# Mutating a nanobody against an Rrf2 family regulator

The target is an Rrf2 family transcriptional regulator from Bacteroidota, and the sequence here may represent just one domain of it. The binder, a nanobody, is modelled at a site made of several helices and a stretch of loop and strand near the target's C-terminus.

Target sequence: MLTKTSEYALRSIVYVAMQAAEGKKIGIKEIAKELELPLHFIGKILQDLVRKGIIASIKGPNGGFYLSRPASEITIMEVVRVIDGVEAFKRCGLGLKHCSDTHPCPLHHDFKKYRDGLATLFSTKTIRDLVQDIQNGHAFIRNRPETAAMSFMISPDIDKLPDENF

Starting nanobody: QVQLVETGGGLVQPGGSLRLSCTASGFSFSFYQMHWVRQAPGKGLEWLSGISPSGNNTFYADSVKGRFTISRDNAKNTLYLQMNSLQPDDTAVYFCAKPRGIFSPSGSFYWGQGTQVTVSS

Structure prediction before any mutation:
Amino acid sequence: MLTKTSEYALRSIVYVAMQAAEGKKIGIKEIAKELELPLHFIGKILQDLVRKGIIASIKGPNGGFYLSRPASEITIMEVVRVIDGVEAFKRCGLGLKHCSDTHPCPLHHDFKKYRDGLATLFSTKTIRDLVQDIQNGHAFIRNRPETAAMSFMISPDIDKLPDENF
Amino acid sequence: QVQLVETGGGLVQPGGSLRLSCTASGFSFSFYQMHWVRQAPGKGLEWLSGISPSGNNTFYADSVKGRFTISRDNAKNTLYLQMNSLQPDDTAVYFCAKPRGIFSPSGSFYWGQGTQVTVSS
């Protein structure tokens, strides 16, 4: 299971990649608005991604964040490894320190199958793949207004989102 | 600030046509699926059509399929609805709608002030 930090990092990178597909960079305020998170929290995540070489930043009026490499070369696993490490793909489903193929817990073989499948998915799926699914509408076809509770008309000012959402 | 401004409504005879426009600002229009919805007098909101961010995929409610065509021009930040073969039951306020976020699972949407379409002999 992804941590919240890895989830937000992945969503931030996808948003940066979508802007890059249009030849543009994106600022921290737009990312924070999309994720509905405070600027300082997003700033920490983006700083980690810059430090680890997944994204880069440029200052100035045409500045912002952009991918360090093509979206097709960045796997989900690389992002998760940078943020959380890959130890979750080695952990026992019951949390036992010595669970292994040679010393299996009762859940070991079933849990290993899921964990190995997830690791394979993360190692093969790229940021470009995610962007393409969004751009073609495959990811959002079920989110019709008629099937969801229609909210009151709101044009939120992202700078005024409540901090207690963390 | 997110703004959606619908235009192009008016009075039209049964069987007539109208083209609605929705001009978007305050967000990256090309990132979001967009929708048209309407509200007839005394009725709830009815979803009519949706279009993918790229514009490559379109979706329609059965009530308007074959008569209405959704399209978008990402260079102009504008969403369109071509409405043909209009009937009195199409009389409503028409709104364009933007999802709250790219990844928002809530189904909350933003919509503009709307444009009145009246189909009457």
């Amino acid at each position: 299971m992804l941590t919240k930090t890895s989830e937000y990092a992945l969503r931030s990178i996808v948003y940066v990649a979508m802007q890059a597909a249009e030849g543009k960079k994106i600022g921290i305020k737009e990312i924070a608005k999309e994720l509905e998170l405070p600027l300082h929290f997003i700033g920490k995540i983006l700083q980690d991604l810059v430090r680890k070489g997944i994204i880069a930043s440029i200052k100035g009026p045409n500045g912002g964040f952009y991918l360090s490499r093509p979206a097709s070369e960045i796997t989900i696993m690389e992002v998760v490894r940078v943020i959380d490490g890959v130890e979750a793909f080695k952990r026992c489903g019951l949390g036992l320190k010595h669970c292994s193929d040679t010393h299996p817990c009762p859940l070991h073989h079933d849990f290993k199958k899921y964990r190995d499948g997830l690791a394979t998915l993360f190692s093969t799926k790229t940021i470009r793949d995610l962007v393409q699914d969004i751009q073609n509408g495959h990811a959002f076809i079920r989110n019709r207004p008629e099937t969801a509770a229609m909210s009151f008309m709101i044009s939120p000012d992202i700078d005024k989102l409540p901090d207690e959402n963390f | 600030q997110v703004q959606l401004v619908e235009t192009g409504g008016g009075l039209v005879q049964p069987g007539g046509s109208l083209r609605l426009s929705c001009t978007a600002s305050g967000f990256s229009f090309s990132f979001y699926q967009m929708h048209w919805v309407r509200q007839a007098p005394g009725k709830g909101l009815e979803w009519l059509s949706g279009i993918s961010p790229s514009g490559n995929n379109t979706f329609y409610a059965d009530s308007v399929k074959g008569r209405f065509t959704i399209s978008r021009d990402n260079a102009k930040n504008t969403l369109y609805l071509q409405m043909n073969s209009l009937q009195p039951d199409d009389t409503a306020v028409y709104f364009c709608a933007k999802p709250r976020g790219i990844f928002s699972p809530s189904g909350s949407f933003y919509w503009g002030q709307g444009t009145q379409v009246t189909v009457s002999s």

Residues are numbered sequentially along each chain, without an antibody numbering scheme. Every structure and every change in binding described here is a computed prediction rather than a measurement. Each variant is built on the reference, the best design so far, and compared with it.

## S54N

Introduced into the binder, S54N improves the predicted affinity. Ser54, in CDR2, hydrogen bonds to the backbone of target Gln135. Asn54 preserves that bonding, packs against Gln135 and adds a hydrogen bond to target Asn136. The longer amide, both a donor and an acceptor, seems to suit this polar helix end. The pose also shifts, bringing binder Tyr32 against target Glu34. S54N is carried forward.

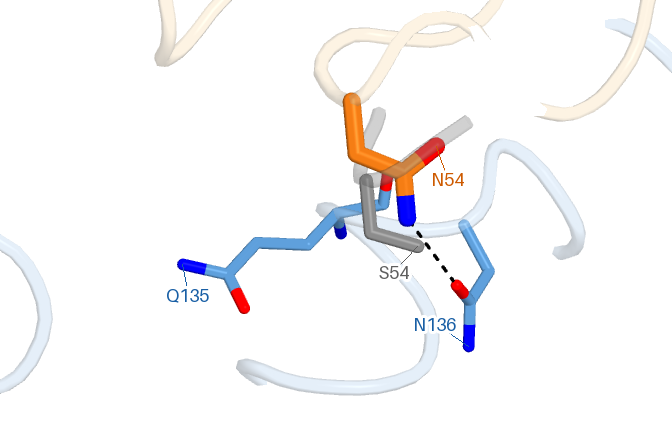
S54N beside target Gln135 and Asn136, with the old side chain in gray, the new one in orange and target residues in blue. Dashes in these pictures mark polar contacts in a single prediction; a bond that most other predictions lack is treated as absent in the text.

## F31I/G101S

Relative to the reference, F31I/G101S is predicted to bind better. In CDR1, Ile31 keeps the phenylalanine's contacts with target Tyr15, Met18 and Gln19 and also reaches Glu22. In CDR3, Ser101 hydrogen bonds to target Glu34, which the glycine only grazes.

As the pose adjusts, binder Ser28 gains hydrogen bonds to target Gln19 and Lys24, while binder Ile102 loses packing against target Met18, Glu34 and Ile134. This comparison cannot divide the credit between the two mutations, and both join the reference.

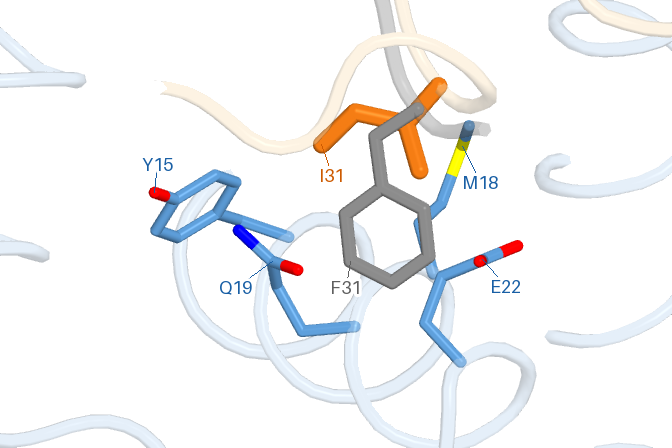
F31I with target Tyr15, Met18, Gln19 and Glu22.

## R100S/F109Y

Following R100S/F109Y, the modelled complex is about equally stable. Both positions lie in CDR3. Shortening Arg100 to serine removes a salt bridge to target Glu36, and binder Ser101 loses its bond to target Glu34. Meanwhile, Tyr109 exchanges the phenylalanine's contact with target Pro145 for Ala148 and Met150, and its backbone pairs with that of target Ala149 and Ser151. The gains may offset the losses, or neither may matter much. The reference is unchanged.

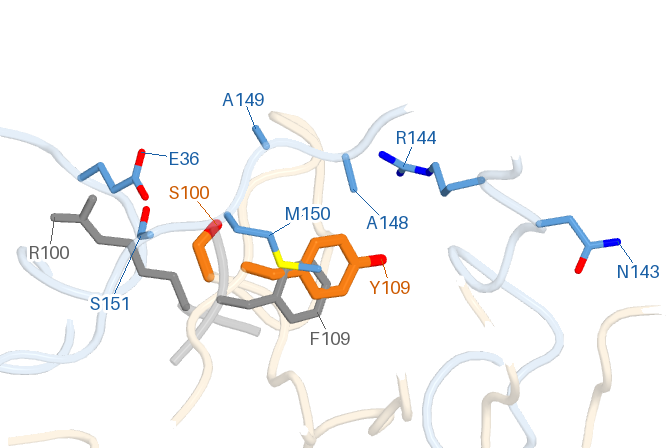
R100S/F109Y with target Glu36, Asn143, Arg144 and Ala148 through Ser151.

## P105L

With P105L, the predicted interaction is essentially undisturbed. Pro105, in CDR3, only brushes target Asn143, whereas leucine rests against target Phe140 in a shifted pose. An aliphatic side chain and an aromatic ring are compatible partners, but the added contact brings no clear benefit, so proline stays.

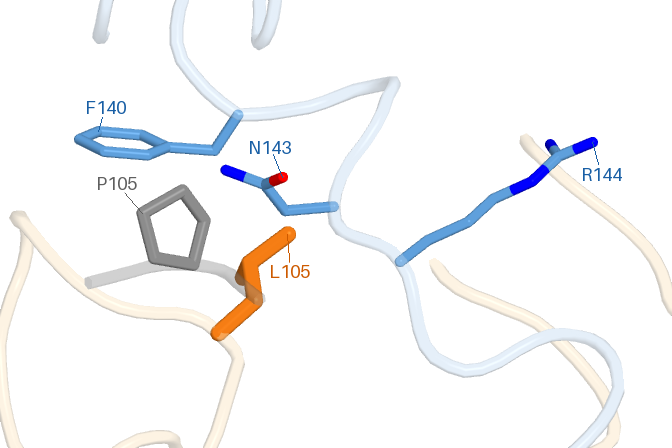
P105L near target Phe140, Asn143 and Arg144.

## S28T

For the binder carrying S28T, association with the target is predicted to be more favorable than for the reference. Ser28, in CDR1, hydrogen bonds to target Gln19 and Lys24. Threonine retains the hydroxyl and those bonds, and it now packs against target Gln19, Glu22 and Lys24 as the pose shifts. Its extra methyl group probably improves the fit without sacrificing polar interactions. S28T enters the reference.

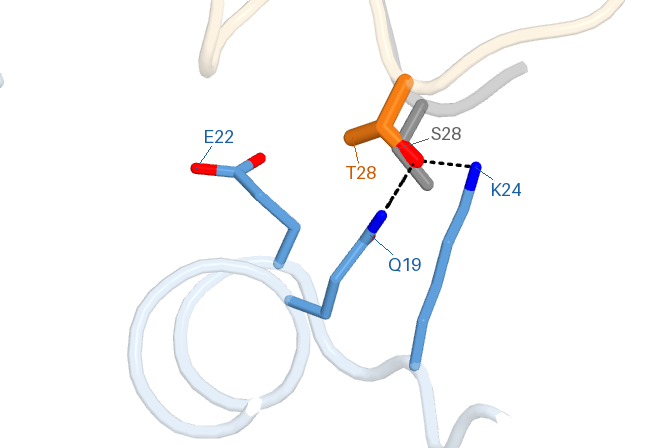
S28T with target Gln19, Glu22 and Lys24.

## Y32W

Predicted engagement of the target wanes sharply in the Y32W variant. Tyr32, in CDR1, both packs against target Glu34 and hydrogen bonds to it, while tryptophan hardly reaches it. The pose moves, and despite some new packing elsewhere, binder Ile31, Phe109 and Tyr110 lose contact with target Tyr15, Met150 and Met153, respectively. The bulkier indole apparently cannot place a donor where the tyrosine hydroxyl sits. Tyr32 is retained.

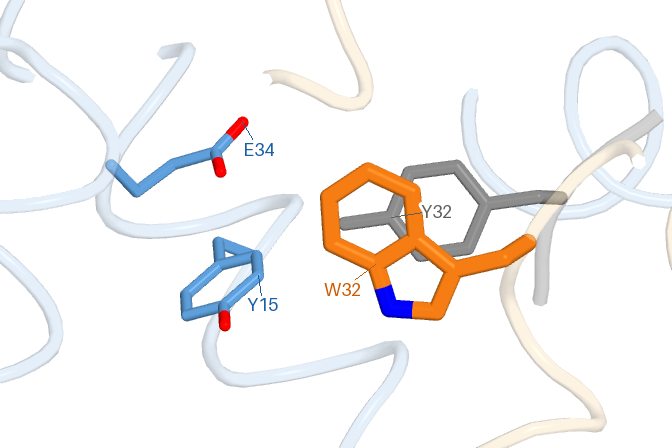
Y32W beside target Tyr15 and Glu34.

## I31F

Introduced into the binder, I31F severely compromises the predicted affinity. The restored phenylalanine covers target Tyr15, Met18 and Gln19 as isoleucine does, and it adds Glu22, which Ile31 no longer contacts in the current reference. However, binder Thr28 loses its hydrogen bonds to target Gln19 and Lys24 and its packing against Glu22.

The ring probably holds this part of CDR1 away from its polar partners. Because this reversal isolates position 31, it also suggests that F31I contributes to the gain from F31I/G101S. Isoleucine stays.

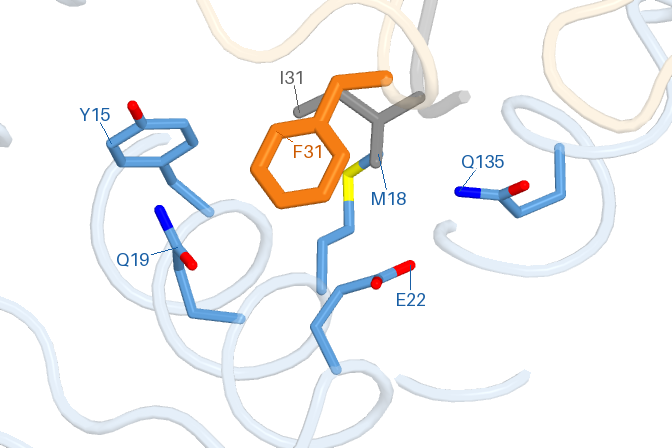
I31F with target Tyr15, Met18, Gln19, Glu22 and Gln135.

## S101R

Compared with the reference, S101R is expected to bind worse. In the current pose, Ser101 of CDR3 makes only marginal contact with target Glu34. Arginine packs against target Glu34 and Glu36 and forms a salt bridge with the latter, but it also approaches the positive charge of target Arg11. Binder Arg100 loses packing against target Glu36, as does binder Thr28 against target Lys24. Repulsion and displaced neighbors plausibly outweigh the new salt bridge, and the mutation is dropped.

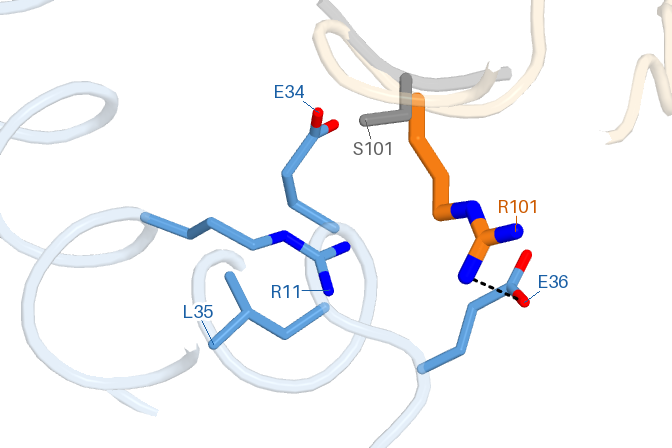
S101R among target Arg11, Glu34, Leu35 and Glu36.

## P53T

Following P53T, the complex is computed to be less stable. Pro53, in CDR2, lies against target Ile134 and Gln135. Threonine keeps the Gln135 contact and bonds to its backbone, but leaves Ile134. Next door, binder Asn54 loses packing and backbone hydrogen bonds with target Gln135. Proline's rigid ring may hold the loop in the shape that Asn54 needs, and it remains in the reference.

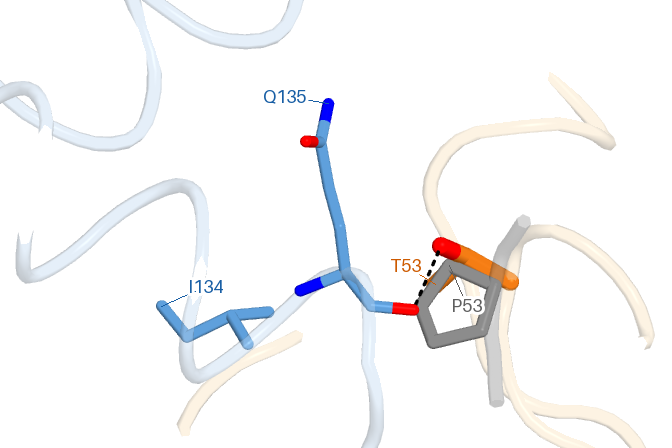
P53T beside target Ile134 and Gln135.

## I102L

I102L leaves the modelled interaction about as strong as before. Either side chain at this CDR3 position packs against target Tyr15, and the backbone hydrogen bond to target Glu34 survives. Leucine adds contact with target Met18, while binder Tyr110 parts from target Met153. The site appears to accept both hydrophobic isomers, and the reference keeps Ile102.

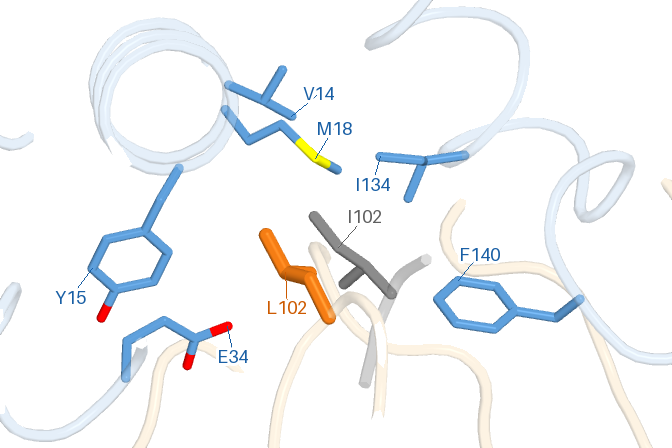
I102L with target Val14, Tyr15, Met18, Glu34, Ile134 and Phe140.

## T28I/S30L

For the binder carrying T28I/S30L, predicted association is strongly disfavored relative to the reference. Both CDR1 positions lose a hydroxyl. Ile28 still touches target Gln19, but it lacks threonine's hydrogen bonds to Gln19 and Lys24 and its packing against Glu22 and Lys24. Leu30 merely rests against target Glu22, to which serine hydrogen bonds. Nonpolar contact seems a poor substitute on this polar, charged patch, although the cost of each mutation cannot be separated. Neither is kept.

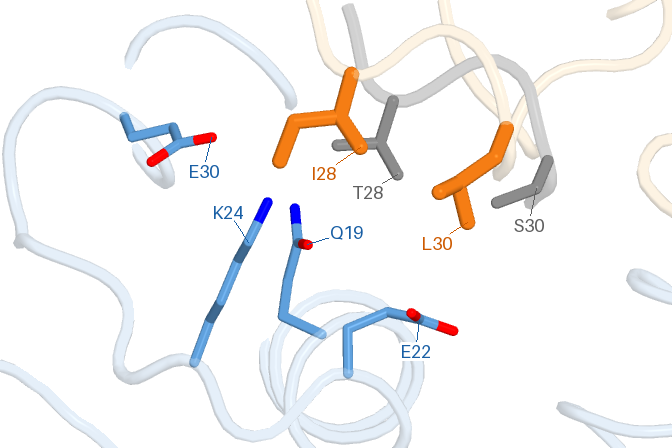
T28I/S30L near target Gln19, Glu22, Lys24 and Glu30.

## F59W/F109V

Engagement of the target by the F59W/F109V variant is predicted to persist largely unchanged. In CDR2, the change to tryptophan trades contact with target Phe140 for Gly137. In CDR3, the small Val109 gives up phenylalanine's packing against target Pro145 and Met150 and only skims Phe152. Binder Tyr110 also leaves target Met153 in the shifted pose. Either these contacts contribute little or the mutations compensate for each other, and the reference stands.

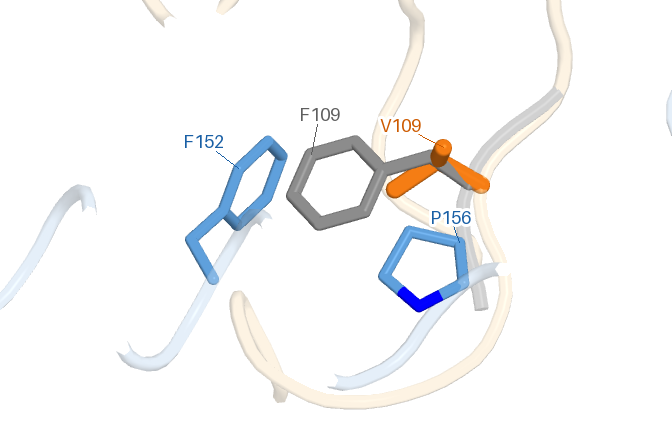
F109V near target Phe152 and Pro156, with the old binder laid onto the new pose.

## I31H

Placed in the binder, I31H gives a much lower predicted affinity. Histidine keeps isoleucine's contacts with target Met18 and Gln19 but loses Tyr15. Binder Thr28 again forfeits its hydrogen bonds to target Gln19 and Lys24 and its packing against Glu22. Two rings of different polarity thus disturb the same neighbor, which suggests that a compact aliphatic shape matters at this CDR1 position. Ile31 is retained.

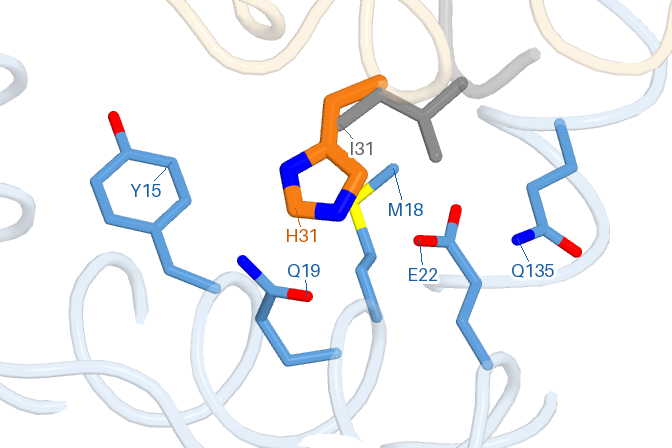
I31H with target Tyr15, Met18, Gln19, Glu22 and Gln135.

## A97E

Relative to the reference, A97E is predicted to bind about the same. Ala97, at the base of CDR3, scarcely contacts target Met150, whereas glutamate forms a salt bridge with target Arg144. The pose shifts, separating binder Phe109 from target Met150 and binder Tyr110 from target Met153. The cost of stripping water from a carboxylate, perhaps with the lost packing, may cancel the attraction. Alanine stays.

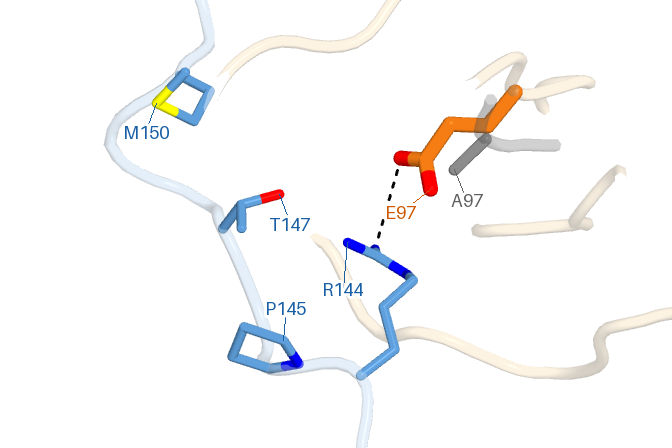
A97E near target Arg144, Pro145, Thr147 and Met150.

## F109R

Following F109R, the computed stability of the complex is about the same. Arginine abandons the phenylalanine's packing against target Pro145 and Met150 and makes only a glancing contact with Leu161. In the altered pose, binder Trp111 meets target Pro156, while binder Tyr110 loses target Met153. Tolerance of such a different side chain suggests that the ring at this CDR3 position is dispensable. The mutation is not carried forward.

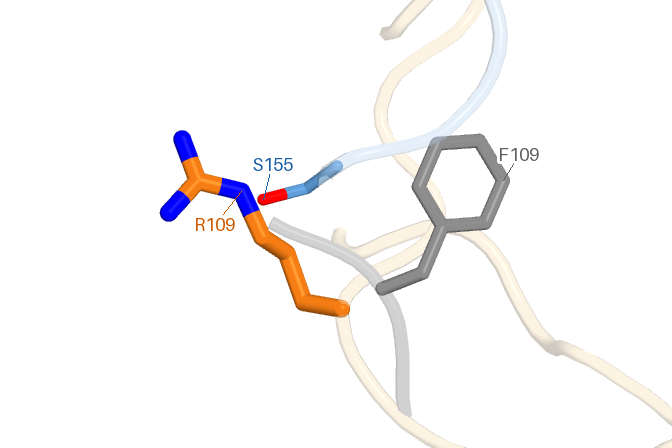
F109R near target Ser155, with the old binder superimposed on the new pose.

## H35M/S52L

Due to H35M/S52L, the predicted interaction is badly undermined. His35, in CDR1, packs against target Phe140 and Pro145, while methionine contacts Phe152 instead. In CDR2, Leu52 keeps serine's contact with target Asn136 and adds Gly137.

The pose shifts, and binder Trp47 and Pro53 lose their packing against target Arg144 and Ile134, respectively. The bond between the backbones of binder Asn54 and target Gln135 also breaks. Leucine may crowd CDR2, methionine may remove a support, or both. The reference keeps His35 and Ser52.

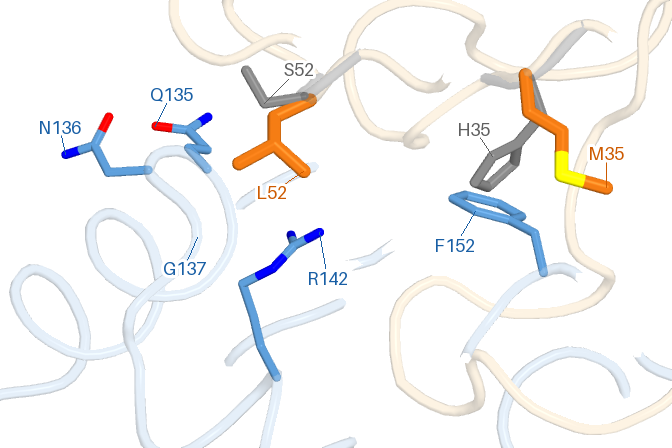
H35M/S52L with target Gln135, Asn136, Gly137, Arg142 and Phe152, the old binder laid onto the new pose.

## F109Y

For the binder carrying F109Y alone, predicted association is on par with the reference. Tyrosine preserves this CDR3 position's contact with target Pro145 but loses Met150, and the backbone pairing seen in R100S/F109Y does not appear. Since that double mutation is also neutral, the salt bridge from binder Arg100 may contribute little, though the two comparisons use different references. Phe109 stays.

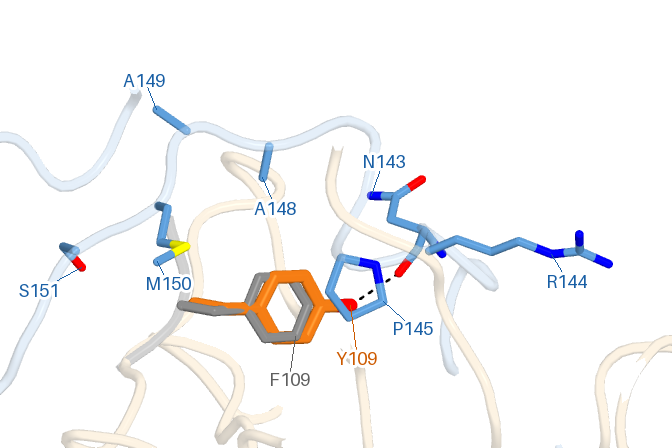
F109Y with target Asn143 through Pro145 and Ala148 through Ser151.

## The resulting design: S28T/F31I/S54N/G101S

The best design of the series carries S28T/F31I/S54N/G101S and is predicted to bind far better than the starting nanobody. Confidence in its modelled interface is moderate.

Final sequence: QVQLVETGGGLVQPGGSLRLSCTASGFTFSIYQMHWVRQAPGKGLEWLSGISPNGNNTFYADSVKGRFTISRDNAKNTLYLQMNSLQPDDTAVYFCAKPRSIFSPSGSFYWGQGTQVTVSS

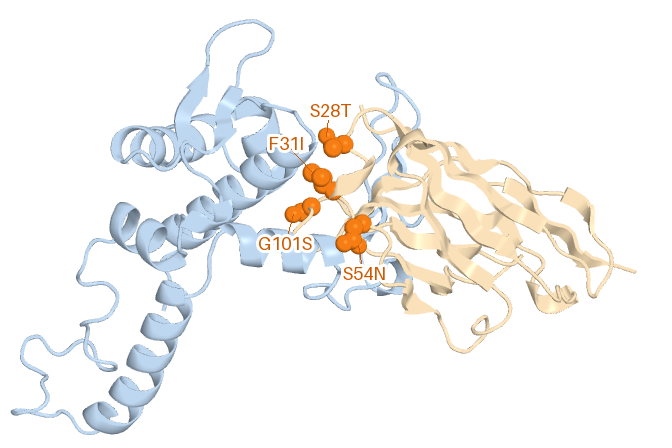
The whole final complex, with the target in pale blue, the binder in pale orange and the side chains that differ from the start as orange spheres.

## What this target wants from a binder

In CDR1, the predictions favor hydroxyl groups arranged around a compact hydrophobic residue. Binder Thr28 bonds to target Gln19 and Lys24, binder Ser30 to target Glu22, and binder Tyr32 to target Glu34, while binder Ile31 covers target Tyr15, Met18 and Gln19. In CDR2, they favor a rigid Pro53 followed by the amide of Asn54, set against target Ile134 through Asn136. Binder His35 and Ser52, tested only as a pair, are best preserved.

CDR3 appears more permissive. Serine is preferred to arginine at position 101, but position 102 accepts isoleucine or leucine, and the mutations tried at 97, 100, 105 and 109 leave predicted binding about the same.

The predictions argue against rings at binder position 31, tryptophan at 32, threonine at 53, nonpolar replacements at 28 and 30 together, and added positive charge near target Arg11. Several disfavored mutations make new contacts of their own while costing their neighbors existing ones, so each side chain is best judged by its effect on the whole loop.